Nanobody substitutions against holo-[acyl-carrier-protein] synthase

The target was holo-[acyl-carrier-protein] synthase from an unclassified Spiroplasma.

Target sequence: MIKSGIDIIQVNRVSLEDSFVRKVLHEEEINMLNLKISVDEKKQFLAGRWAAKEAIFKAQNHTIGYNKFNIKLIDGQLKVESELKVNISLSISHEKEYAVALALVE

Starting nanobody (VHH) binder, numbered sequentially along the chain: DVQLVESGGGLVQPGGSLRLSCAASGRTSSLRNMGWFRQAPGKEREFIGAIVVSNRRTYYALSEKGRFTISRDNSKNTLYLQMNSLRPEDTAVYYCAAVEPDTSSSGDPEMYWGQGTLVTVSS

Here is the predicted structure of the unmutated complex.
Amino acid sequence: MIKSGIDIIQVNRVSLEDSFVRKVLHEEEINMLNLKISVDEKKQFLAGRWAAKEAIFKAQNHTIGYNKFNIKLIDGQLKVESELKVNISLSISHEKEYAVALALVE
Amino acid sequence: DVQLVESGGGLVQPGGSLRLSCAASGRTSSLRNMGWFRQAPGKEREFIGAIVVSNRRTYYALSEKGRFTISRDNSKNTLYLQMNSLRPEDTAVYYCAAVEPDTSSSGDPEMYWGQGTLVTVSS
């Protein structure tokens, strides 16, 4: 059975404060964030990751902290590394003002 | 793919200077930003600073005290870290990293790491 979750996050409303970033992002994702140049790019990245982790939560209703999910782009395809023993297919899309994510879990 | 190779590490006395290099090879025309990180024994990897490949604009971590300067030679695809006034607490493995631009609506560039080069600051 495939379960789905979707979420949308307004880019300019995300916080770049360290405590929030460390709650949402995995260590490897924080390294990626640090290589972004502008506040706008950082917020867009964080909004996308937050939307993705909310979408996974809606699909699976797990109890794992968001910073335990490491989302990586490998060969043009998003991969999700976590301690969950499920297959997660993830898509993230950005507009200037919003980030949207869809998670399919089987 | 992109390969990154750091060099120039070694033993240096306190107060000394050292210049690290990171040679990029492979599909390097796609790189957007490059940067330096370091990791001291038993500590988390620490961001030092980054440079935009296209215009060489630099920015540094807030903890950076102005002793380090990042530069890049675009003709050689080589990133540099000039370290001055070195202290024993600068002892670490120094890593080069690079990212490609966001090429999809996902906004998720690929990230590449070098193997690292050891810098030891000791009498």

All structures and binding outcomes here came from computational prediction, and none was measured.

The first variant, R32H+V99W, was expected to weaken binding greatly. In the starting binder, Arg32 of CDR1 formed a salt bridge with target Glu41, and Val99 of CDR3 rested against target Leu35. The variant could not be placed reliably on the target, so its contacts were unknown. Histidine would largely give up the positive charge and tryptophan might crowd Leu35, but the two effects could not be separated. The starting design remained the parent sequence.

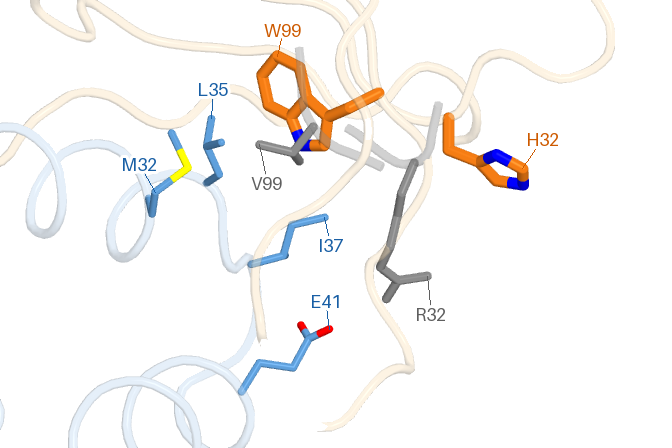
R32H+V99W near target Met32, Leu35, Ile37 and Glu41, with old side chains in gray, new ones in orange and target residues in blue. Dashes in these pictures mark polar contacts in a single prediction; some don't hold up in repeat predictions, and the text doesn't count them.

Next came R32Y, and predicted affinity was maintained. The tyrosine replaced the salt bridge to target Glu41 with a hydrogen bond and packing against the same residue, which may have made up for the lost charge. In CDR3, Asp108 shifted from target Leu73 to Phe45, and the binder's Pro109 came away from target Met32. The substitution was not kept.

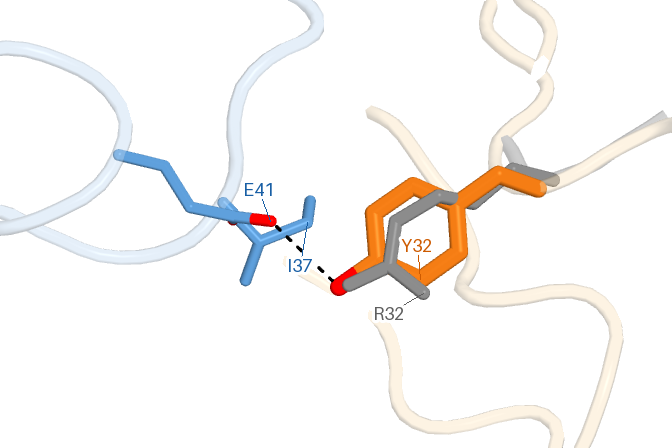
R32Y beside target Ile37 and Glu41.

For the N33Y+S106T variant, computed affinity held steady. Asn33 in CDR1 had hydrogen-bonded to the backbone of target Leu35 and touched Ile37. Tyrosine instead lay across target Leu35, Lys36, Ile37 and Glu41, hydrogen-bonding to the last. In CDR3, Ser106 had only grazed the target, Thr106 made no lasting contact, and neighboring Ser105 lost its hydrogen bonds to target His94. Gains and losses may have canceled, and the parent sequence stayed.

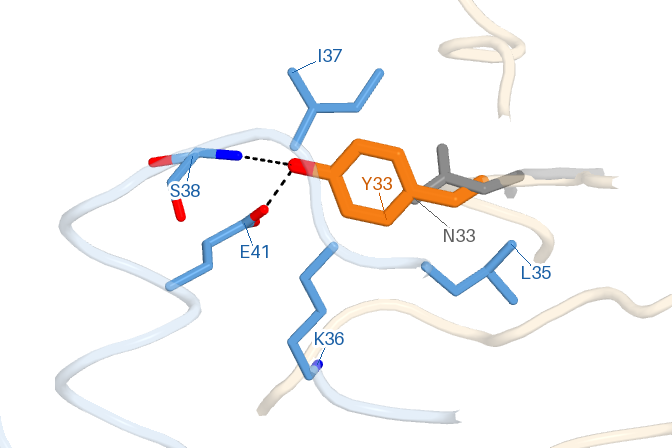
N33Y with target Leu35, Lys36, Ile37, Ser38 and Glu41.

Variant D102N gave about the same predicted affinity as the parent sequence. Asp102 in CDR3 had scarcely reached target Lys36, whereas the neutral amide hydrogen-bonded to it. Possibly offsetting this, binder Ser105 lost its bonds to target His94 and binder Asp108 left target Leu73. It was not carried forward.

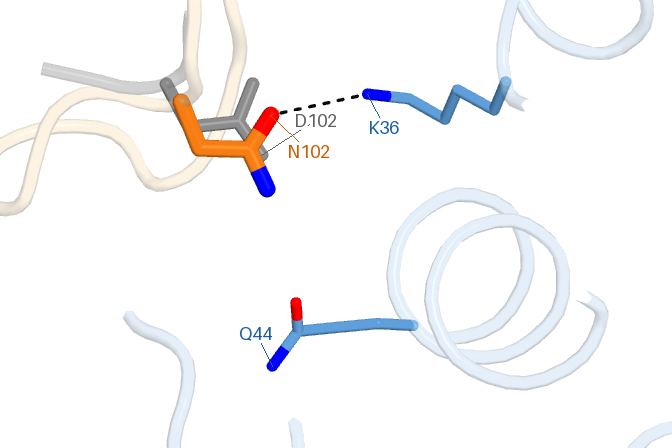
D102N near target Lys36 and Gln44.

P101K, within CDR3, favored binding in the prediction. Neither proline nor lysine made a lasting contact with the target, and the only other change was that binder Asp108 stopped packing against target Leu73, so the contacts did not explain the gain. Removing proline's backbone constraint may have let the loop settle more comfortably. P101K became part of the parent sequence.

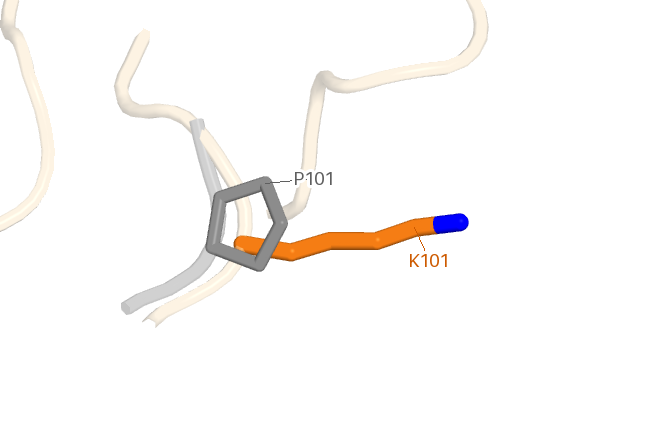
P101K, with no target residue close enough to be drawn.

R32F+G107H was expected to leave binding about as it was. Binder Phe32 leaned on target Glu41 in place of the arginine's salt bridge. In CDR3, Gly107 had brushed target Lys36, Phe45 and His94, and the new histidine settled against His94. The added packing may have balanced the lost charge pair, but neither substitution was tested alone, and neither was kept.

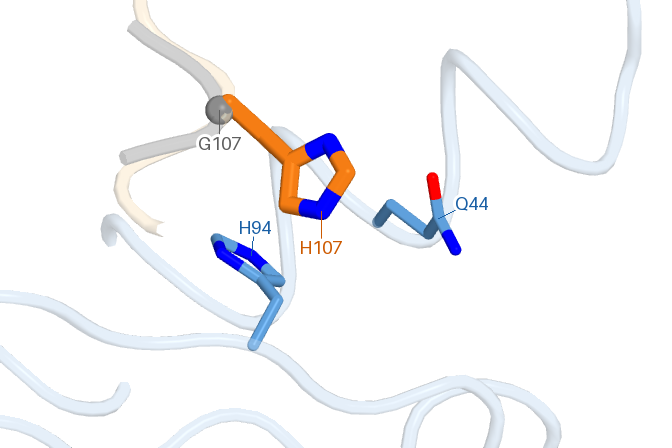
G107H beside target Gln44 and His94.

With N33S, modeled affinity for the target was maintained. The binder's serine preserved the hydrogen bond to the backbone of target Leu35 but no longer packed against Ile37, which binder Arg32 now touched. A small, neutral hydrogen-bonding side chain seemed sufficient here. The parent sequence kept Asn33.

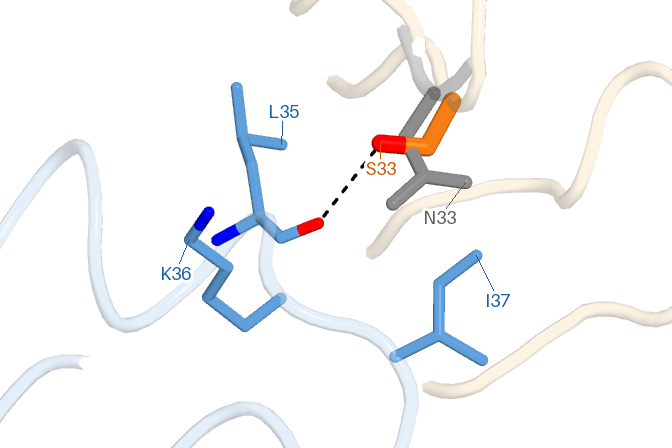
N33S with target Leu35, Lys36 and Ile37.

For the N33D variant, predicted affinity declined. Aspartate lost the hydrogen bond to the backbone of target Leu35 and only skimmed Leu35 and Ile37. Binder Tyr59 gained contact with target Lys36, but binder Arg32 also came close to that lysine's like charge. Unlike asparagine, serine and tyrosine, a charged aspartate side chain cannot donate a hydrogen bond, which may explain its poorer showing. It was dropped.

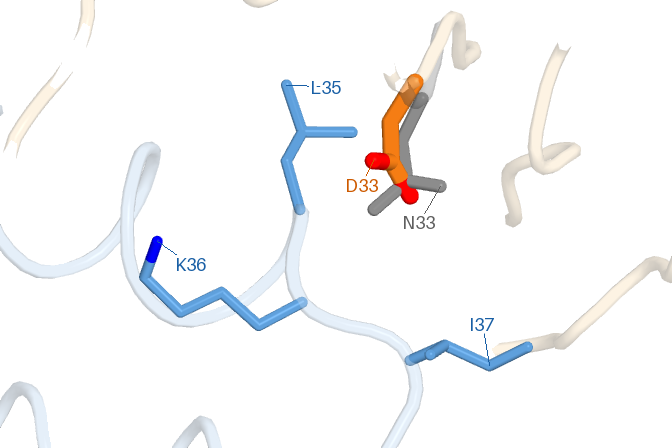
N33D with target Leu35, Lys36 and Ile37.

Variant R32S+N33P brought a loss in predicted affinity. The short Ser32 made no lasting target contact, removing the salt bridge to Glu41. Binder Pro33 touched target Leu35 but had no donor for its backbone, and binder Ser105 lost its backbone-to-backbone bond with target His94. Either CDR1 substitution could have been responsible, and the parent sequence was unchanged.

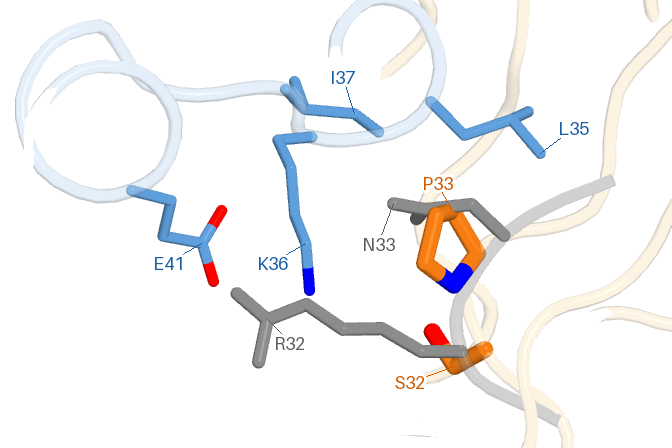
R32S+N33P near target Leu35, Lys36, Ile37 and Glu41.

N33F+M111L, within the binding loops, strongly disfavored binding in the prediction. In the parent sequence, Asn33 had bonded to the backbone of target Leu35, while Met111 of CDR3 lay along the target helix at Asn31, Met32 and Leu35. No trustworthy arrangement emerged for the variant, leaving no new contacts to compare. Phenylalanine adds bulk without a hydrogen-bond donor, and branched leucine is less adaptable than methionine, but the cause remained uncertain. The pair was discarded.

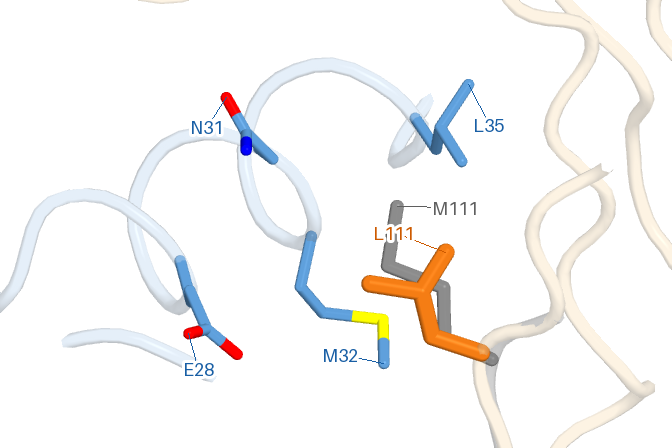
M111L with target Glu28, Asn31, Met32 and Leu35, the variant overlaid on the pose of the parent sequence.

D102E+P109G was expected to improve binding. Binder Asp102 had no stable target contact in the parent sequence, whereas glutamate, one methylene longer, reached target Lys36 and formed a salt bridge. Gly109, like the proline it replaced, touched the target only lightly, but neighboring Glu110 now packed against target Leu73 and hydrogen-bonded to the backbone of Asp75. Binder Ser105 lost its backbone pairing with target His94, and binder Asp108 left target Leu78. Longer reach and a more flexible CDR3 were both plausible contributors. Both substitutions joined P101K in the parent sequence.

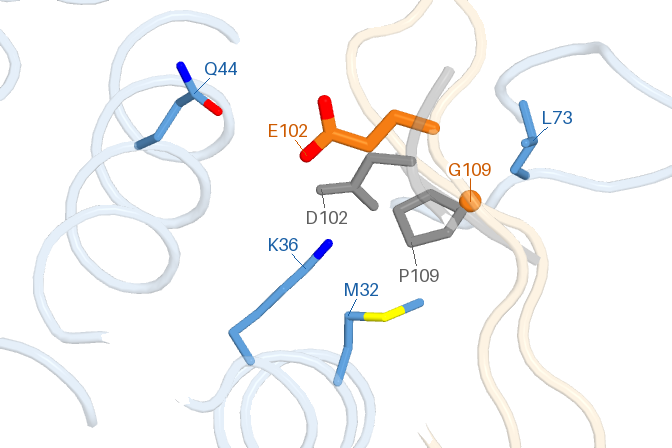
D102E+P109G with target Met32, Lys36, Gln44 and Leu73.

S105G followed, and predicted affinity was maintained. Ser105 in CDR3 now lay only loosely against target Ser91 and Ile92, and glycine was similarly loose against Ile92, Ser93 and His94, so the serine side chain appeared to add little. The salt bridge from binder Glu102 to target Lys36 disappeared without evident cost, which cautioned against crediting it alone for the preceding gain. S105G was not kept.

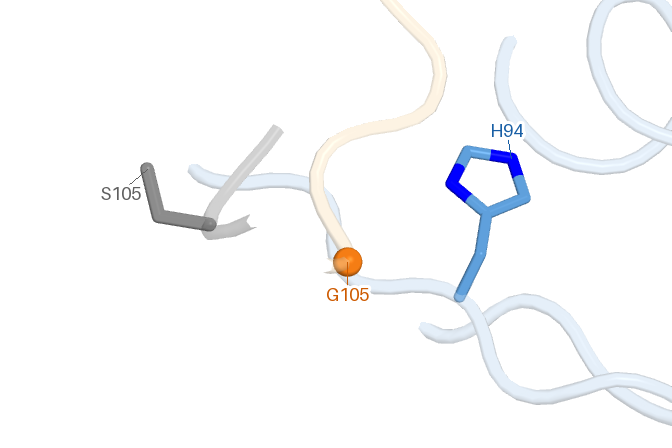
S105G near target His94, with the earlier binder overlaid on the new pose.

For the R57Y+S105G variant, computed affinity held steady. Arg57 in CDR2 had hardly met target Ile37, while tyrosine packed against it, an aromatic ring being a natural partner for that hydrophobic side chain. Binder Gly105 made a backbone-to-backbone hydrogen bond with target His94, but binder Glu102 again lost its salt bridge to target Lys36. The new contacts brought no net benefit, and the parent sequence stayed.

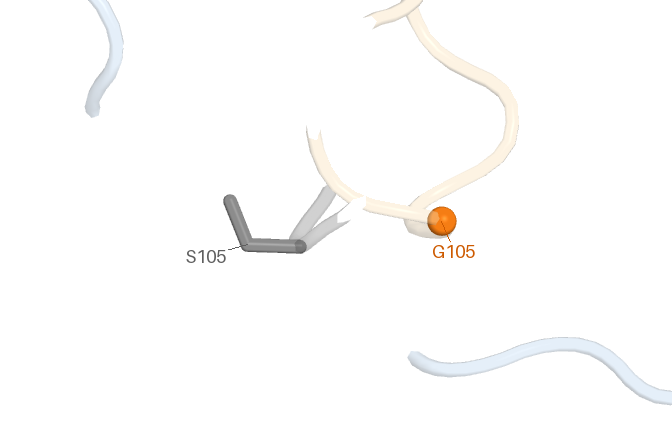
S105G, with the earlier binder overlaid on the new pose and no target residue close enough to be drawn.

Variant E102M+E110F gave a large loss in predicted affinity. Binder Met102 could not form the salt bridge and only grazed target Lys36 and Gln44. Binder Phe110 spread over target Leu73, Ile74 and Asp75 but gave up the hydrogen bond to the Asp75 backbone. The loss came despite relief of the like-charge approaches that binder Glu110 and Asp1 had made to target Asp75. Since the salt bridge had vanished harmlessly before, the change at 110 or the removal of both negative charges may have mattered more. Both glutamates were retained.

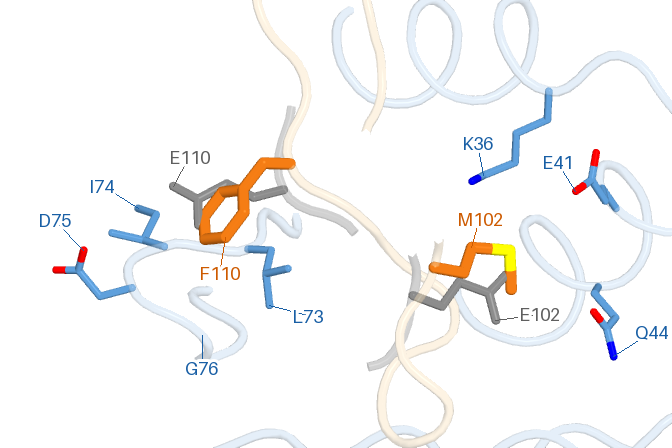
E102M+E110F with target Lys36, Glu41, Gln44, Leu73, Ile74, Asp75 and Gly76.

R57Y+M111L, within CDR2 and CDR3, favored binding in the prediction. Binder Tyr57 again packed against target Ile37, while binder Leu111 kept only a light touch on Leu35 where methionine had covered target Asn31, Met32 and Leu35. The hydrogen bond to the Leu35 backbone passed from binder Asn33 to Tyr59, which also packed against that leucine. The shorter residue at 111 may have let CDR2 settle closer, although neither substitution was tested alone. The result also suggested that Leu111 by itself did not explain the large loss with N33F+M111L. Both substitutions entered the parent sequence.

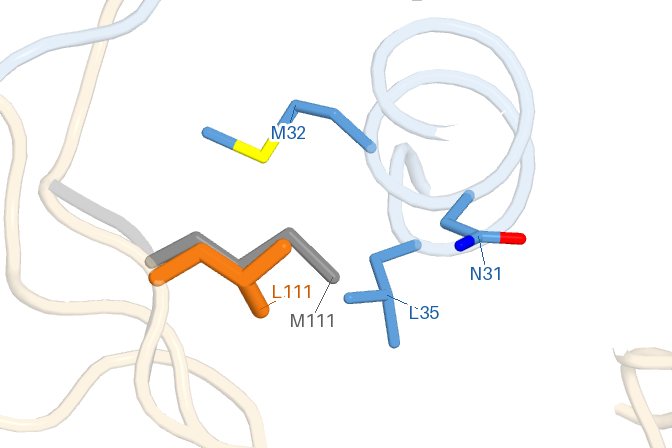
M111L beside target Asn31, Met32 and Leu35.

R32Y, made on this parent sequence, was expected to weaken binding. Tyrosine again exchanged the salt bridge to target Glu41 for a hydrogen bond, this time without the accompanying packing. Binder Asn33 regained its bond to target Leu35, but binder Tyr59 stopped packing there, and the backbone of binder Gly107 lost a hydrogen bond to target Lys36. Tolerance for tyrosine at 32 apparently depended on the rest of the interface. Arg32 was retained.

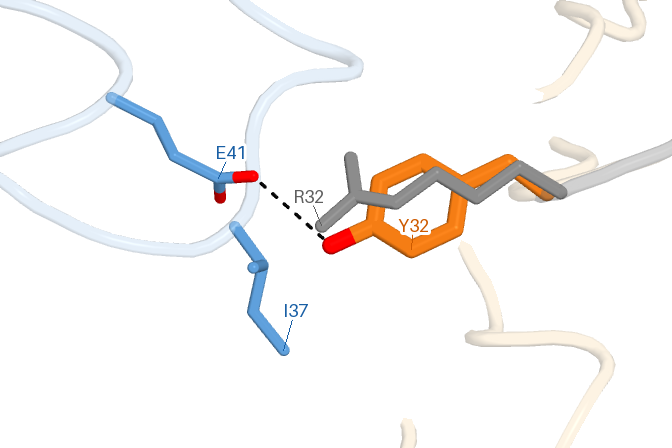
R32Y near target Ile37 and Glu41.

The best design overall was R57Y+P101K+D102E+P109G+M111L, which had a confidently modeled interface and was predicted to bind far better than the start.

Final sequence: DVQLVESGGGLVQPGGSLRLSCAASGRTSSLRNMGWFRQAPGKEREFIGAIVVSNRYTYYALSEKGRFTISRDNSKNTLYLQMNSLRPEDTAVYYCAAVEKETSSSGDGELYWGQGTLVTVSS

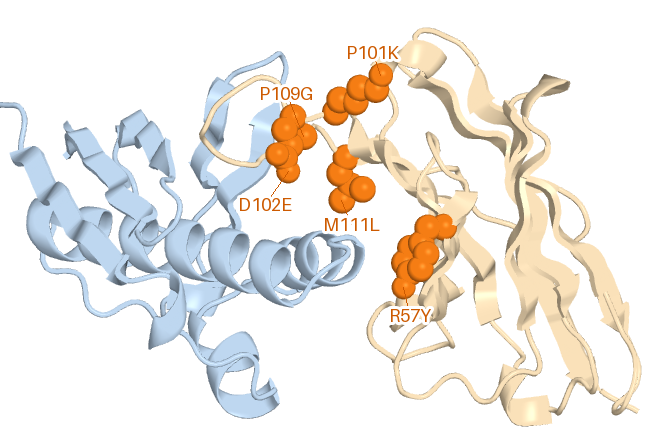
The whole final complex, with the target in pale blue, the binder in pale orange and side chains that differ from the start as orange spheres.

Taken together, the predictions favored a binder that covered the target from Asn31 to Ile37 with aromatic and aliphatic side chains. The binder's Val52, Tyr57 and Tyr59 gathered around target Ile37, and its Phe37, Tyr59 and Val99 met target Leu35. Framework Phe47 and Trp113 rested on target Asn34 and Asn31, respectively. Salt bridges surrounded this patch, from binder Arg32, Glu44, Glu102 and Asp108 to target Glu41, Arg22, Lys36 and Arg49, in that order. In CDR3, the backbone of Ser105 and Ser106 held target His94, and Glu110 bonded to the backbone of target Asp75. Many of these binder positions were never varied, so their roles rested on modeled contacts alone.

Among the binder positions that were varied, the predictions favored arginine at 32, a neutral hydrogen-bond donor at 33, glutamates at 102 and 110, tyrosine at 57 together with leucine at 111, and lysine and glycine in place of the prolines at 101 and 109. They disfavored aspartate at 33 and, in the final background, tyrosine at 32. On the evidence of paired substitutions only, they also argued against histidine or serine at 32, proline or phenylalanine at 33, tryptophan at 99, and hydrophobic replacements for Glu102 and Glu110.